# Reading a minibinder's interface with a bacterial thioesterase domain protein

The starting design is an 82-residue minibinder that rests two helices and a loop against its target, a bacterial thioesterase domain-containing protein. All structures and binding outcomes here are computer predictions, not measurements.

Target sequence: MIRHIPSLEKLNSMNSNTLMETLSIKFTEVGTDFLKATMPVNASTHQPMGLLHGGASAALIESIGSLGSALCVDLEKEAIVGLEINANHIKGVKSGMVHAKGKLLHCGKSTHLWQVEIKNDLEELICIGRLTVMVIQKKSKH

Starting design: GSSSSQVSLFAFFMSEDELVEIMELLLENYLEAKENGDDEEAKEYRELIKRAVENLFPAMAAAFPGSEELAKLKTEFEEVLQ

This is the structural model for those sequences.
């Protein structure tokens, strides 16, 4: 579970100098077991044919699960890394915004599982994915 | 629609040094569990090491193609799995 729910300003300030800033990913809501974010569909997120790139959708899924898992752990004692992503791309999008909701399905000692649904402005499902995050205990290092 | 198992994109969000540190932690935890005789814990870390070789190291190699440190860690992980 997410231990402490940060302000959205704090959450979004972590996007600086990352791929999330390049893709203009913005977190819009956070709860104890979910995160919501948006991403524009534009030249920065298009594939060559002018549809939302599947890779941009995957980056959105990864961003939600990675940040969500970071909020579930004590980063002084634990490290996280995305281990694998699986996604079904259902519908193309040419413009507007996509709206993602990630739900924490499993919060284990060594792994977390997130399911992310991405919808267009008409609430139609465009992508559904799962992200496995590995949780690694930090040892005292000198 | 389509679906596929994909390697993690996480390597593209992290510095080489951060990834090296995390992979070293994973290996150290495995070795410590083995040294302590904690067979269940060692088995769990070995499974994570296997998944990292399969899914994470390809992404790290793409992100940092000249990294000798990550290549060395990949070899060490593969030795664990043999």
């Amino acid at each position: 579970m997410i231990r402490h729910i940060p302000s959205l300003e704090k959450l979004n300030s972590m996007n600086s100098n990352t791929l999330m800033e390049t893709l203009s990913i913005k977190f819009t809501e956070v709860g104890t077991d979910f995160l919501k974010a948006t991403m524009p569909v534009n030249a920065s997120t298009h594939q060559p044919m002018g549809l939302l790139h599947g890779g941009a959708s995957a980056a959105l899924i990864e961003s939600i699960g990675s940040l969500g898992s970071a909020l579930c752990v004590d980063l002084e004692k634990e490290a996280i890394v995305g281990l694998e992503i699986n996604a079904n791309h259902i519908k193309g999008v040419k413009s507007g915004m996509v709206h993602a909701k990630g739900k924490l399905l499993h919060c284990g000692k060594s792994t977390h599982l997130w399911q992310v649904e991405i919808k267009n402005d008409l609430e139609e499902l465009i992508c559904i994915g799962r992200l496995t995050v590995m949780v690694i205990q930090k040892k005292s290092k000198h | 629609g389509s679906s596929s198992s994909q390697v993690s994109l996480f390597a593209f969000f992290m510095s080489e040094d951060e990834l090296v540190e995390i992979m070293e932690l994973l290996l150290e935890n495995y070795l410590e569990a083995k040294e302590n005789g904690d067979d269940e814990e060692a088995k769990e870390y070995r499974e994570l090491i296997k998944r990292a070789v399969e899914n994470l190291f390809p992404a790290m190699a793409a992100a940092f193609p000249g990294s000798e440190e990550l290549a060395k860690l990949k070899t060490e992980f593969e030795e664990v799995l043999q």

The binder's loop residues L9, F10 and F13 gather around target E62. Its first two helices cover target strand residues V81, L83 and M134, while binder R51 and E32 form salt bridges with target E84 and K139, respectively.

Every change below is made to the binder, and "the parent" means the best design so far.

## 1. F10->N and L48->S

Q: Is complex formation favoured or disfavoured by F10->N with L48->S?

A: Disfavoured, in the prediction. In the parent, F10 lies against target E62, S66, V81 and G82, and binder L48 against target M134. Both replacements are smaller and polar, and the design cannot be placed reliably. Burying polar groups without partners may be costly, but neither change is tested alone.

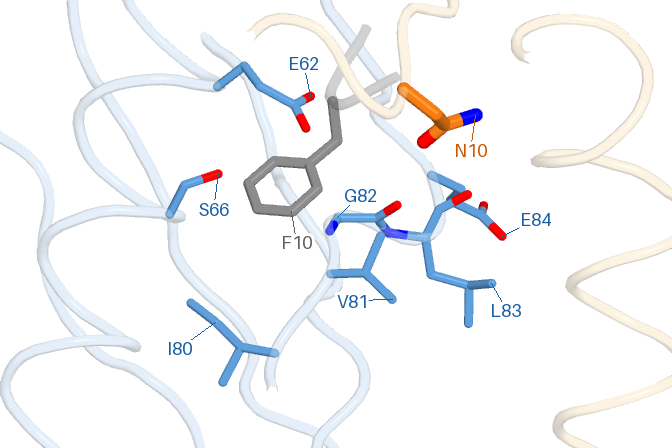
F10->N laid onto the parent's pose near target E62, V81 and G82, with the old side chain gray, the new one orange and target residues blue. Only one of the repeated predictions is pictured each time, with dashes for its possible hydrogen bonds; only those that persist from model to model count as bonds in the text.

## 2. L56->Q

Q: Does the L56->Q design bind more tightly than the parent?

A: No, it is predicted to bind less tightly. The leucine rests on target V81, and with glutamine no dependable pose emerges. An amide probably suits this hydrophobic spot poorly.

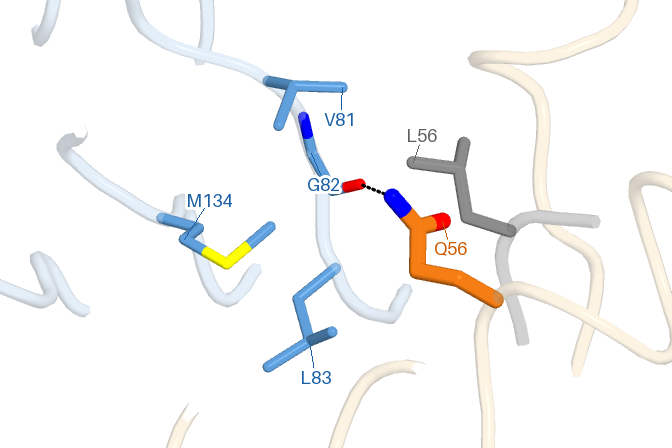
L56->Q beside target V81, G82, L83 and M134.

## 3. S4->Q and Q6->N

Q: Does the design with S4->Q and Q6->N outperform the parent at binding?

A: No, they are modelled to perform alike, so the parent stays. Before and after, both binder strand positions only graze the target strand between E84 and N88, so exchanging polar side chains seems to matter little.

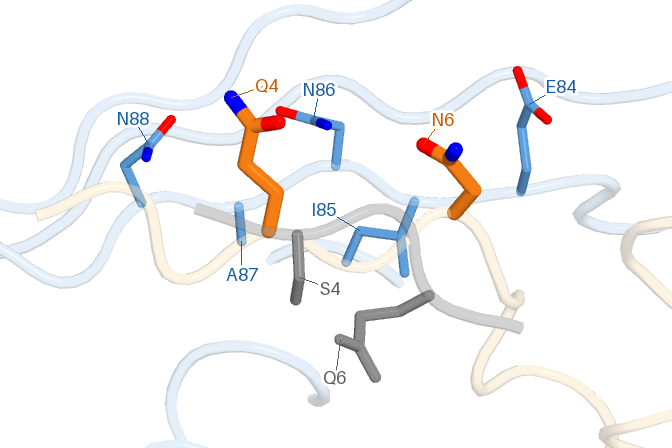
S4->Q and Q6->N along target E84 to N88.

## 4. Q6->N

Q: Is Q6->N alone a gain-of-affinity change?

A: No, predicted affinity is essentially unchanged. The shorter amide trades faint contact with target E84 and I85 for equally faint contact with N86 and A87. It is not kept.

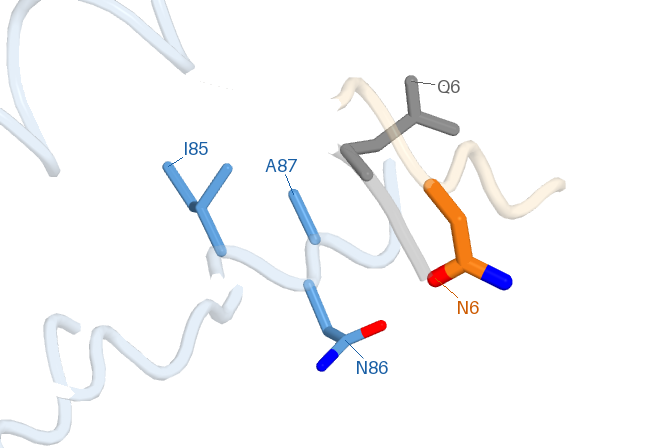
Q6->N beside target I85, N86 and A87.

## 5. S4->Y, L26->W and L56->V

Q: Do S4->Y, L26->W and L56->V together favour or disfavour complex formation?

A: They strongly disfavour it in the model, leaving the binder's position uncertain. In the parent, S4 skims the target strand, while binder L26 and L56 meet target M134 and V81, respectively. Large rings could crowd the interface, or valine could leave a gap; these effects cannot be separated.

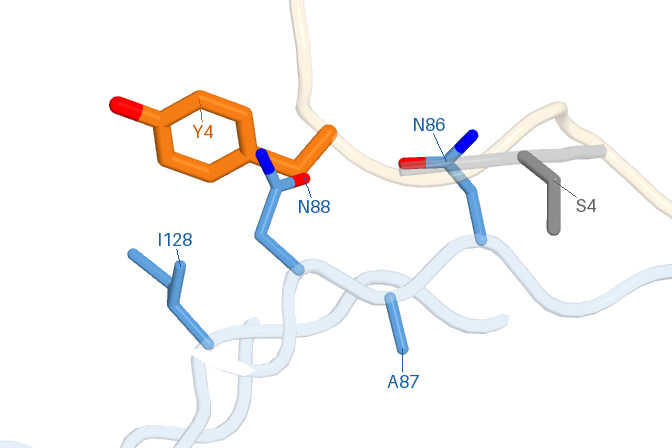
S4->Y laid onto the parent's pose near target N86, A87, N88 and I128.

## 6. M14->L, E28->K and L56->Y

Q: With M14->L, E28->K and L56->Y, does the design bind more tightly than the parent?

A: No, weaker binding is expected, with no clear pose. Binder M14 and E28 only brush target V81 and K141, respectively, whereas binder L56 sits against that valine. Tyrosine's bulk or the charge reversal near target lysines might each contribute.

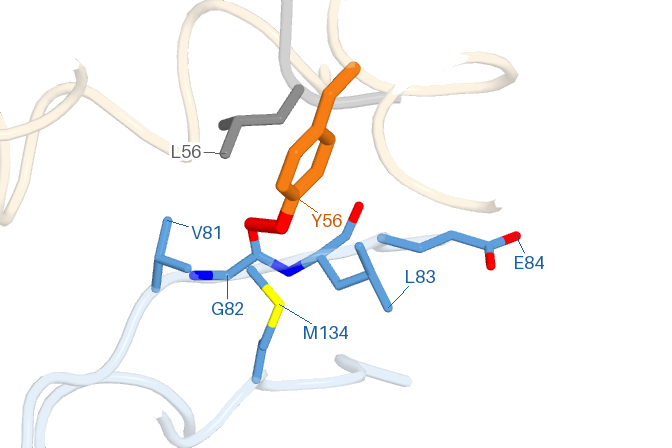
L56->Y near target V81, L83, E84 and M134.

## 7. L25->W

Q: Does the L25->W design outperform the parent at binding?

A: Yes, it is predicted to, and it becomes the parent. Leucine on the first helix contacts target K138. Tryptophan also reaches target A79 and K139 and hydrogen-bonds to the K139 backbone. Its broad ring plausibly suits the lysines' long hydrocarbon stems, and it offers a hydrogen-bond donor that leucine's side chain lacks.

Elsewhere, binder E28 gains contact with target K139 and binder L48 with target S110 and T111, while binder F10 leaves target E62.

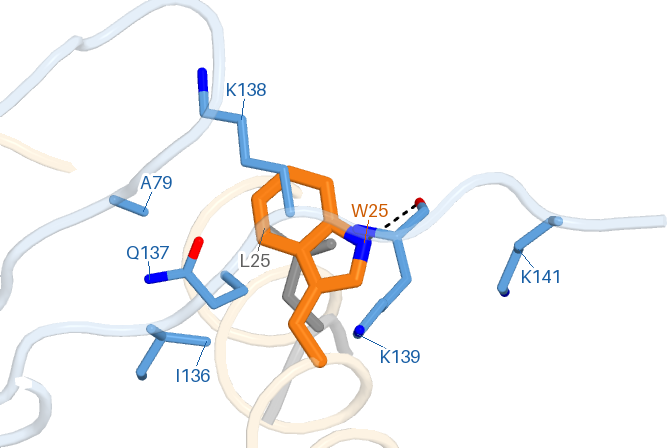
L25->W among target A79, I136, K138 and K139.

## 8. S3->G, D17->E and E68->K

Q: Do S3->G, D17->E and E68->K bring a gain in affinity?

A: No, computed affinity stays about level, and none is kept. Glycine gives up the serine's slight contact with target A87 to H89. The two helix positions make no lasting target contact in either form, which likely explains their tolerance.

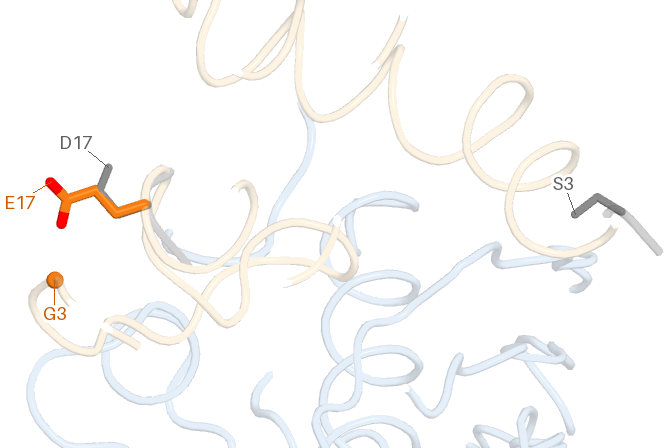
S3->G and D17->E, with the parent laid onto the new pose and no target residue near enough to draw.

## 9. S2->H

Q: Is complex formation favoured or disfavoured by S2->H?

A: Neither, by prediction, so serine stays. Histidine leans on target H89 and retains the backbone-to-backbone hydrogen bond there, but loses another bond to that backbone. The gain and loss may cancel.

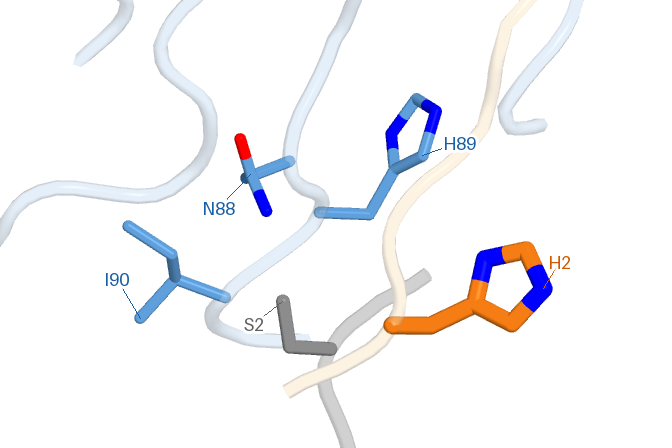
S2->H beside target N88, H89 and I90.

## 10. L9->A and F10->D

Q: Does the design with L9->A and F10->D bind more tightly than the parent?

A: No, modelled binding is far weaker, and no trustworthy pose remains. Binder L9 normally nestles against target A59 and E62, and binder F10 against target V81. Alanine removes much of the leucine's surface, and aspartate brings negative charge near target E62. Either could be responsible.

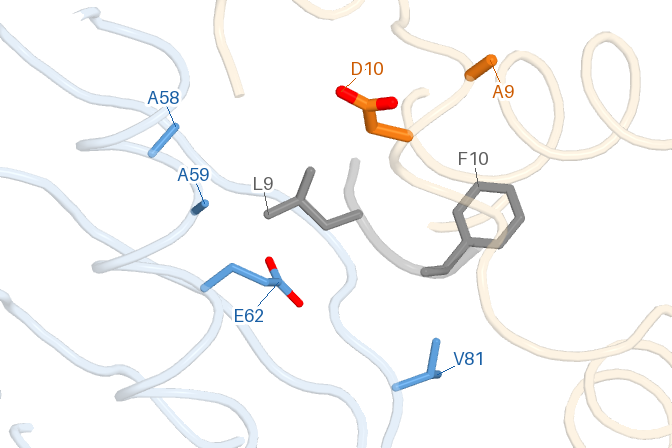
L9->A and F10->D laid onto the parent's pose near target A58, A59, E62 and V81.

## 11. L56->Q

Q: With binder W25 now present, does the L56->Q design outperform the parent?

A: No, it is predicted to underperform by a wide margin, again without a settled pose. Here the leucine only lightly touches target G82, L83 and M134, so direct contacts do not explain the loss. It may support the binder's own fold.

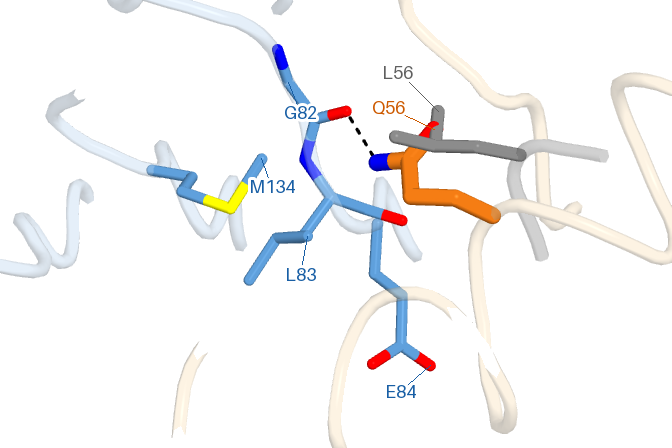
L56->Q near target G82, L83, E84 and M134.

## 12. F12->V

Q: Is F12->V a gain-of-affinity change?

A: No, it sharply reduces predicted affinity and leaves the binder's placement unresolved. Binder F12 has no persistent target contact, so the interface offers no explanation. Perhaps the short, beta-branched valine distorts the loop.

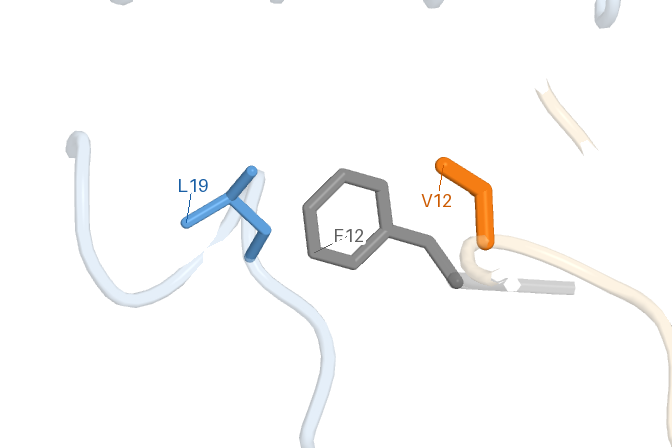
F12->V laid onto the parent's pose near target L19.

## 13. S4->Q and F10->A

Q: Is complex formation favoured or disfavoured by S4->Q with F10->A?

A: Strongly favoured in the model, and both changes enter the parent. Glutamine loses the serine's hydrogen bond to the backbone of target A87, and alanine merely grazes target V81, where the ring had rested.

Nearby contacts rearrange: binder S2 trades its backbone pairing with target H89 for contact with target I90, binder S5 hydrogen-bonds to target H89, and binder Q6 meets target N86. Binder L9 and L48 lose target A59 and T111, respectively. A small nonpolar residue at position 10 may let the strand settle differently, although neither change is isolated.

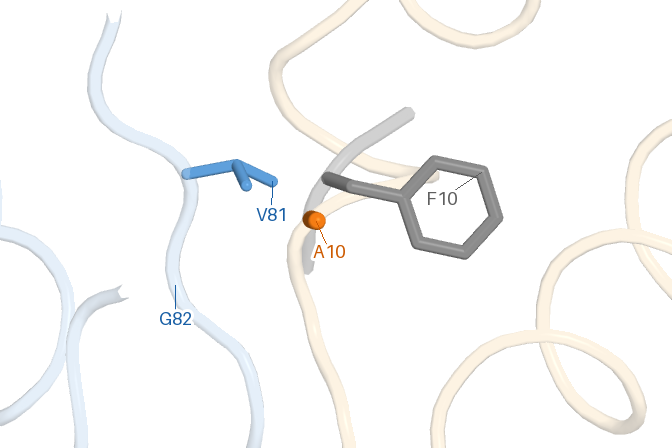
F10->A beside target V81 and G82.

## 14. F12->L, I22->A and E54->A

Q: Does the design with F12->L, I22->A and E54->A bind more tightly than the parent?

A: Yes, tighter binding is predicted, and all three carry forward. Binder I22 presses on target A79 and V81, while its alanine replacement just skims target V81 and I136. Binder positions 12 and 54 have no consistent target contact before or after, so the contacts leave the gain unexplained. Alanine's preference for helices might help.

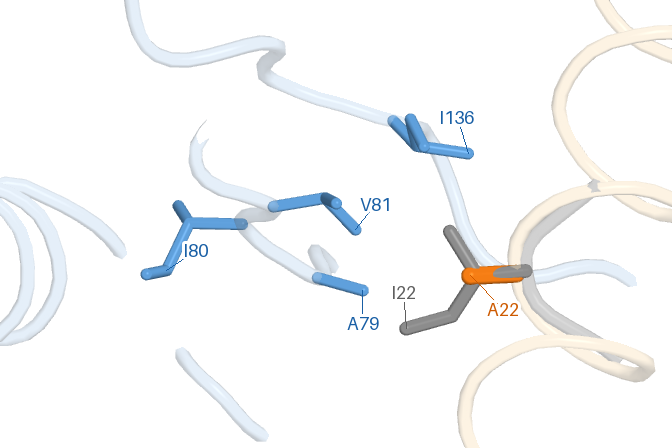
I22->A near target A79, V81 and I136.

## 15. L48->R and A52->G

Q: Does the design with L48->R and A52->G outperform the parent at binding?

A: No, it falls far behind in the prediction and finds no convincing pose. Binder L48 fits against target S110 and M134, and binder A52 brushes target L83. Arginine may bury a charge, and glycine may loosen the second helix.

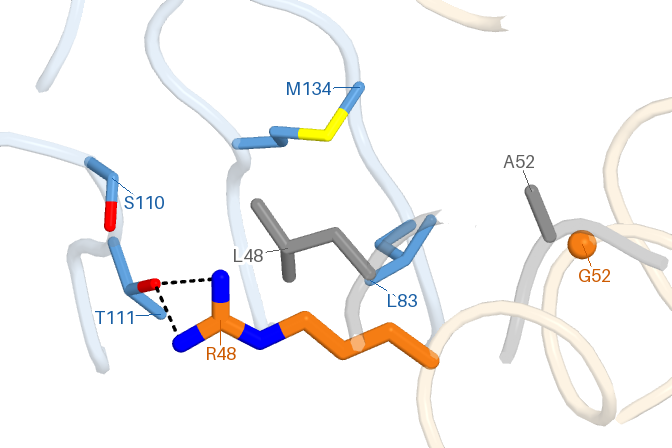
L48->R and A52->G near target L83, S110, T111 and M134.

## 16. E41->Q

Q: Is E41->Q a gain-of-affinity change?

A: No, computed affinity drops steeply. Glutamate forms a salt bridge with target K109, whereas glutamine scarcely reaches target S110. As the two are similar in size, charge probably matters. Other contacts shift too: binder W25 exchanges target A79 and K138 for I136 and Q137, and binder F13 loses target A59.

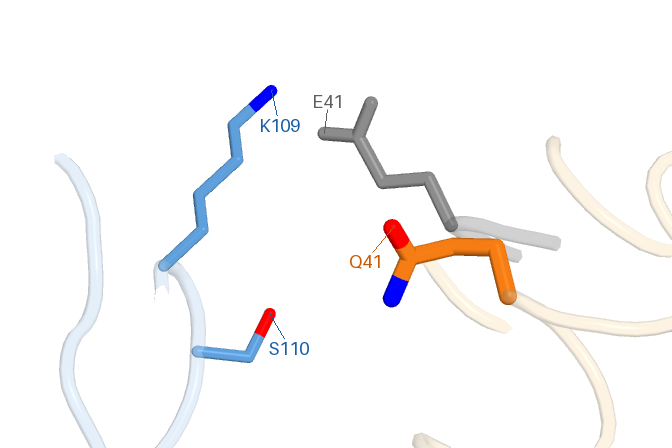
E41->Q beside target K109 and S110.

## 17. N29->Y

Q: Is complex formation favoured or disfavoured by N29->Y?

A: Heavily disfavoured, the model predicts, so asparagine stays. Tyrosine retains a hydrogen bond to the backbone of target Q137 and adds contact with target I136 and K139. However, binder W25 loses target A79, binder F13 loses target A59, and binder S8 loses its bond to the target L83 backbone. The ring may gain local contact at the expense of the wider fit.

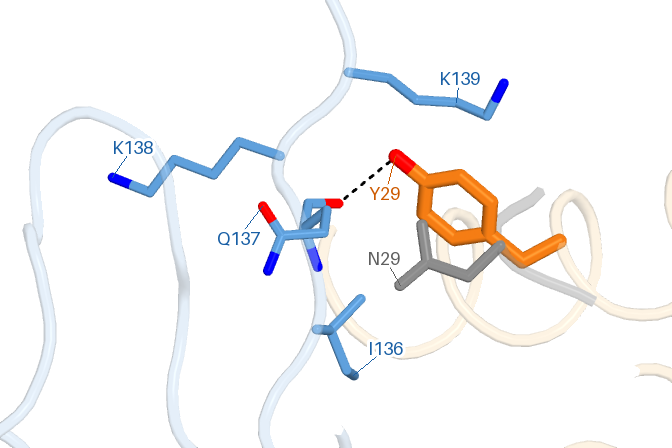
N29->Y beside target I136 to K139.

## The final design

The best is design 14, predicted to bind far better than the start. It carries S4->Q, F10->A, F12->L, I22->A, L25->W and E54->A.

Final sequence: GSSQSQVSLAALFMSEDELVEAMEWLLENYLEAKENGDDEEAKEYRELIKRAVANLFPAMAAAFPGSEELAKLKTEFEEVLQ

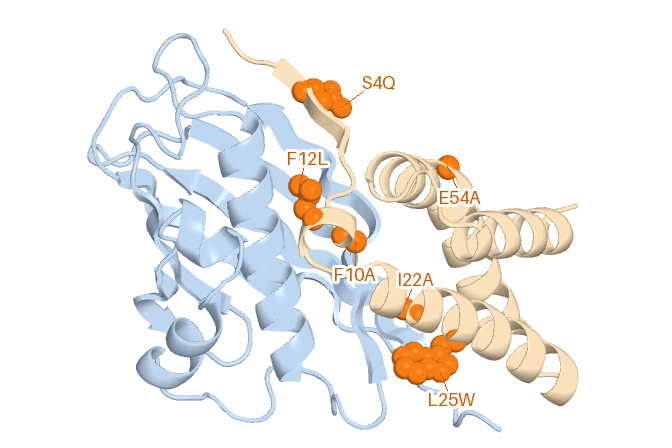
The whole final complex, with the target pale blue, the binder pale orange and side chains that differ from the start as orange spheres.

## What this target wants from a binder

The predictions favour a binder strand whose S3, V7 and intervening S5 pair through their backbones with the target's I85 to H89 strand. Hydrophobic binder L9 and F13 cover the target helix around A59 and E62, and binder L26 and L48 meet target M134. Tryptophan at binder position 25, against target A79, K138 and K139, is the clearest single gain.

On the polar side, they favour acidic binder E41 facing target K109 and compact binder N29 bonding to the target Q137 backbone. Binder E32 pairs with target K139, and binder R51 and N55 engage target E84, though no change tests these.

Small alanines at binder positions 10 and 22 belong to favoured combinations. The predictions argue against neutralising binder E41, placing tyrosine at 29, putting valine at 12 or replacing leucine at 56 with glutamine. Combinations that replace binder L9, L26 or L48 also fare poorly, so those leucines look worth keeping.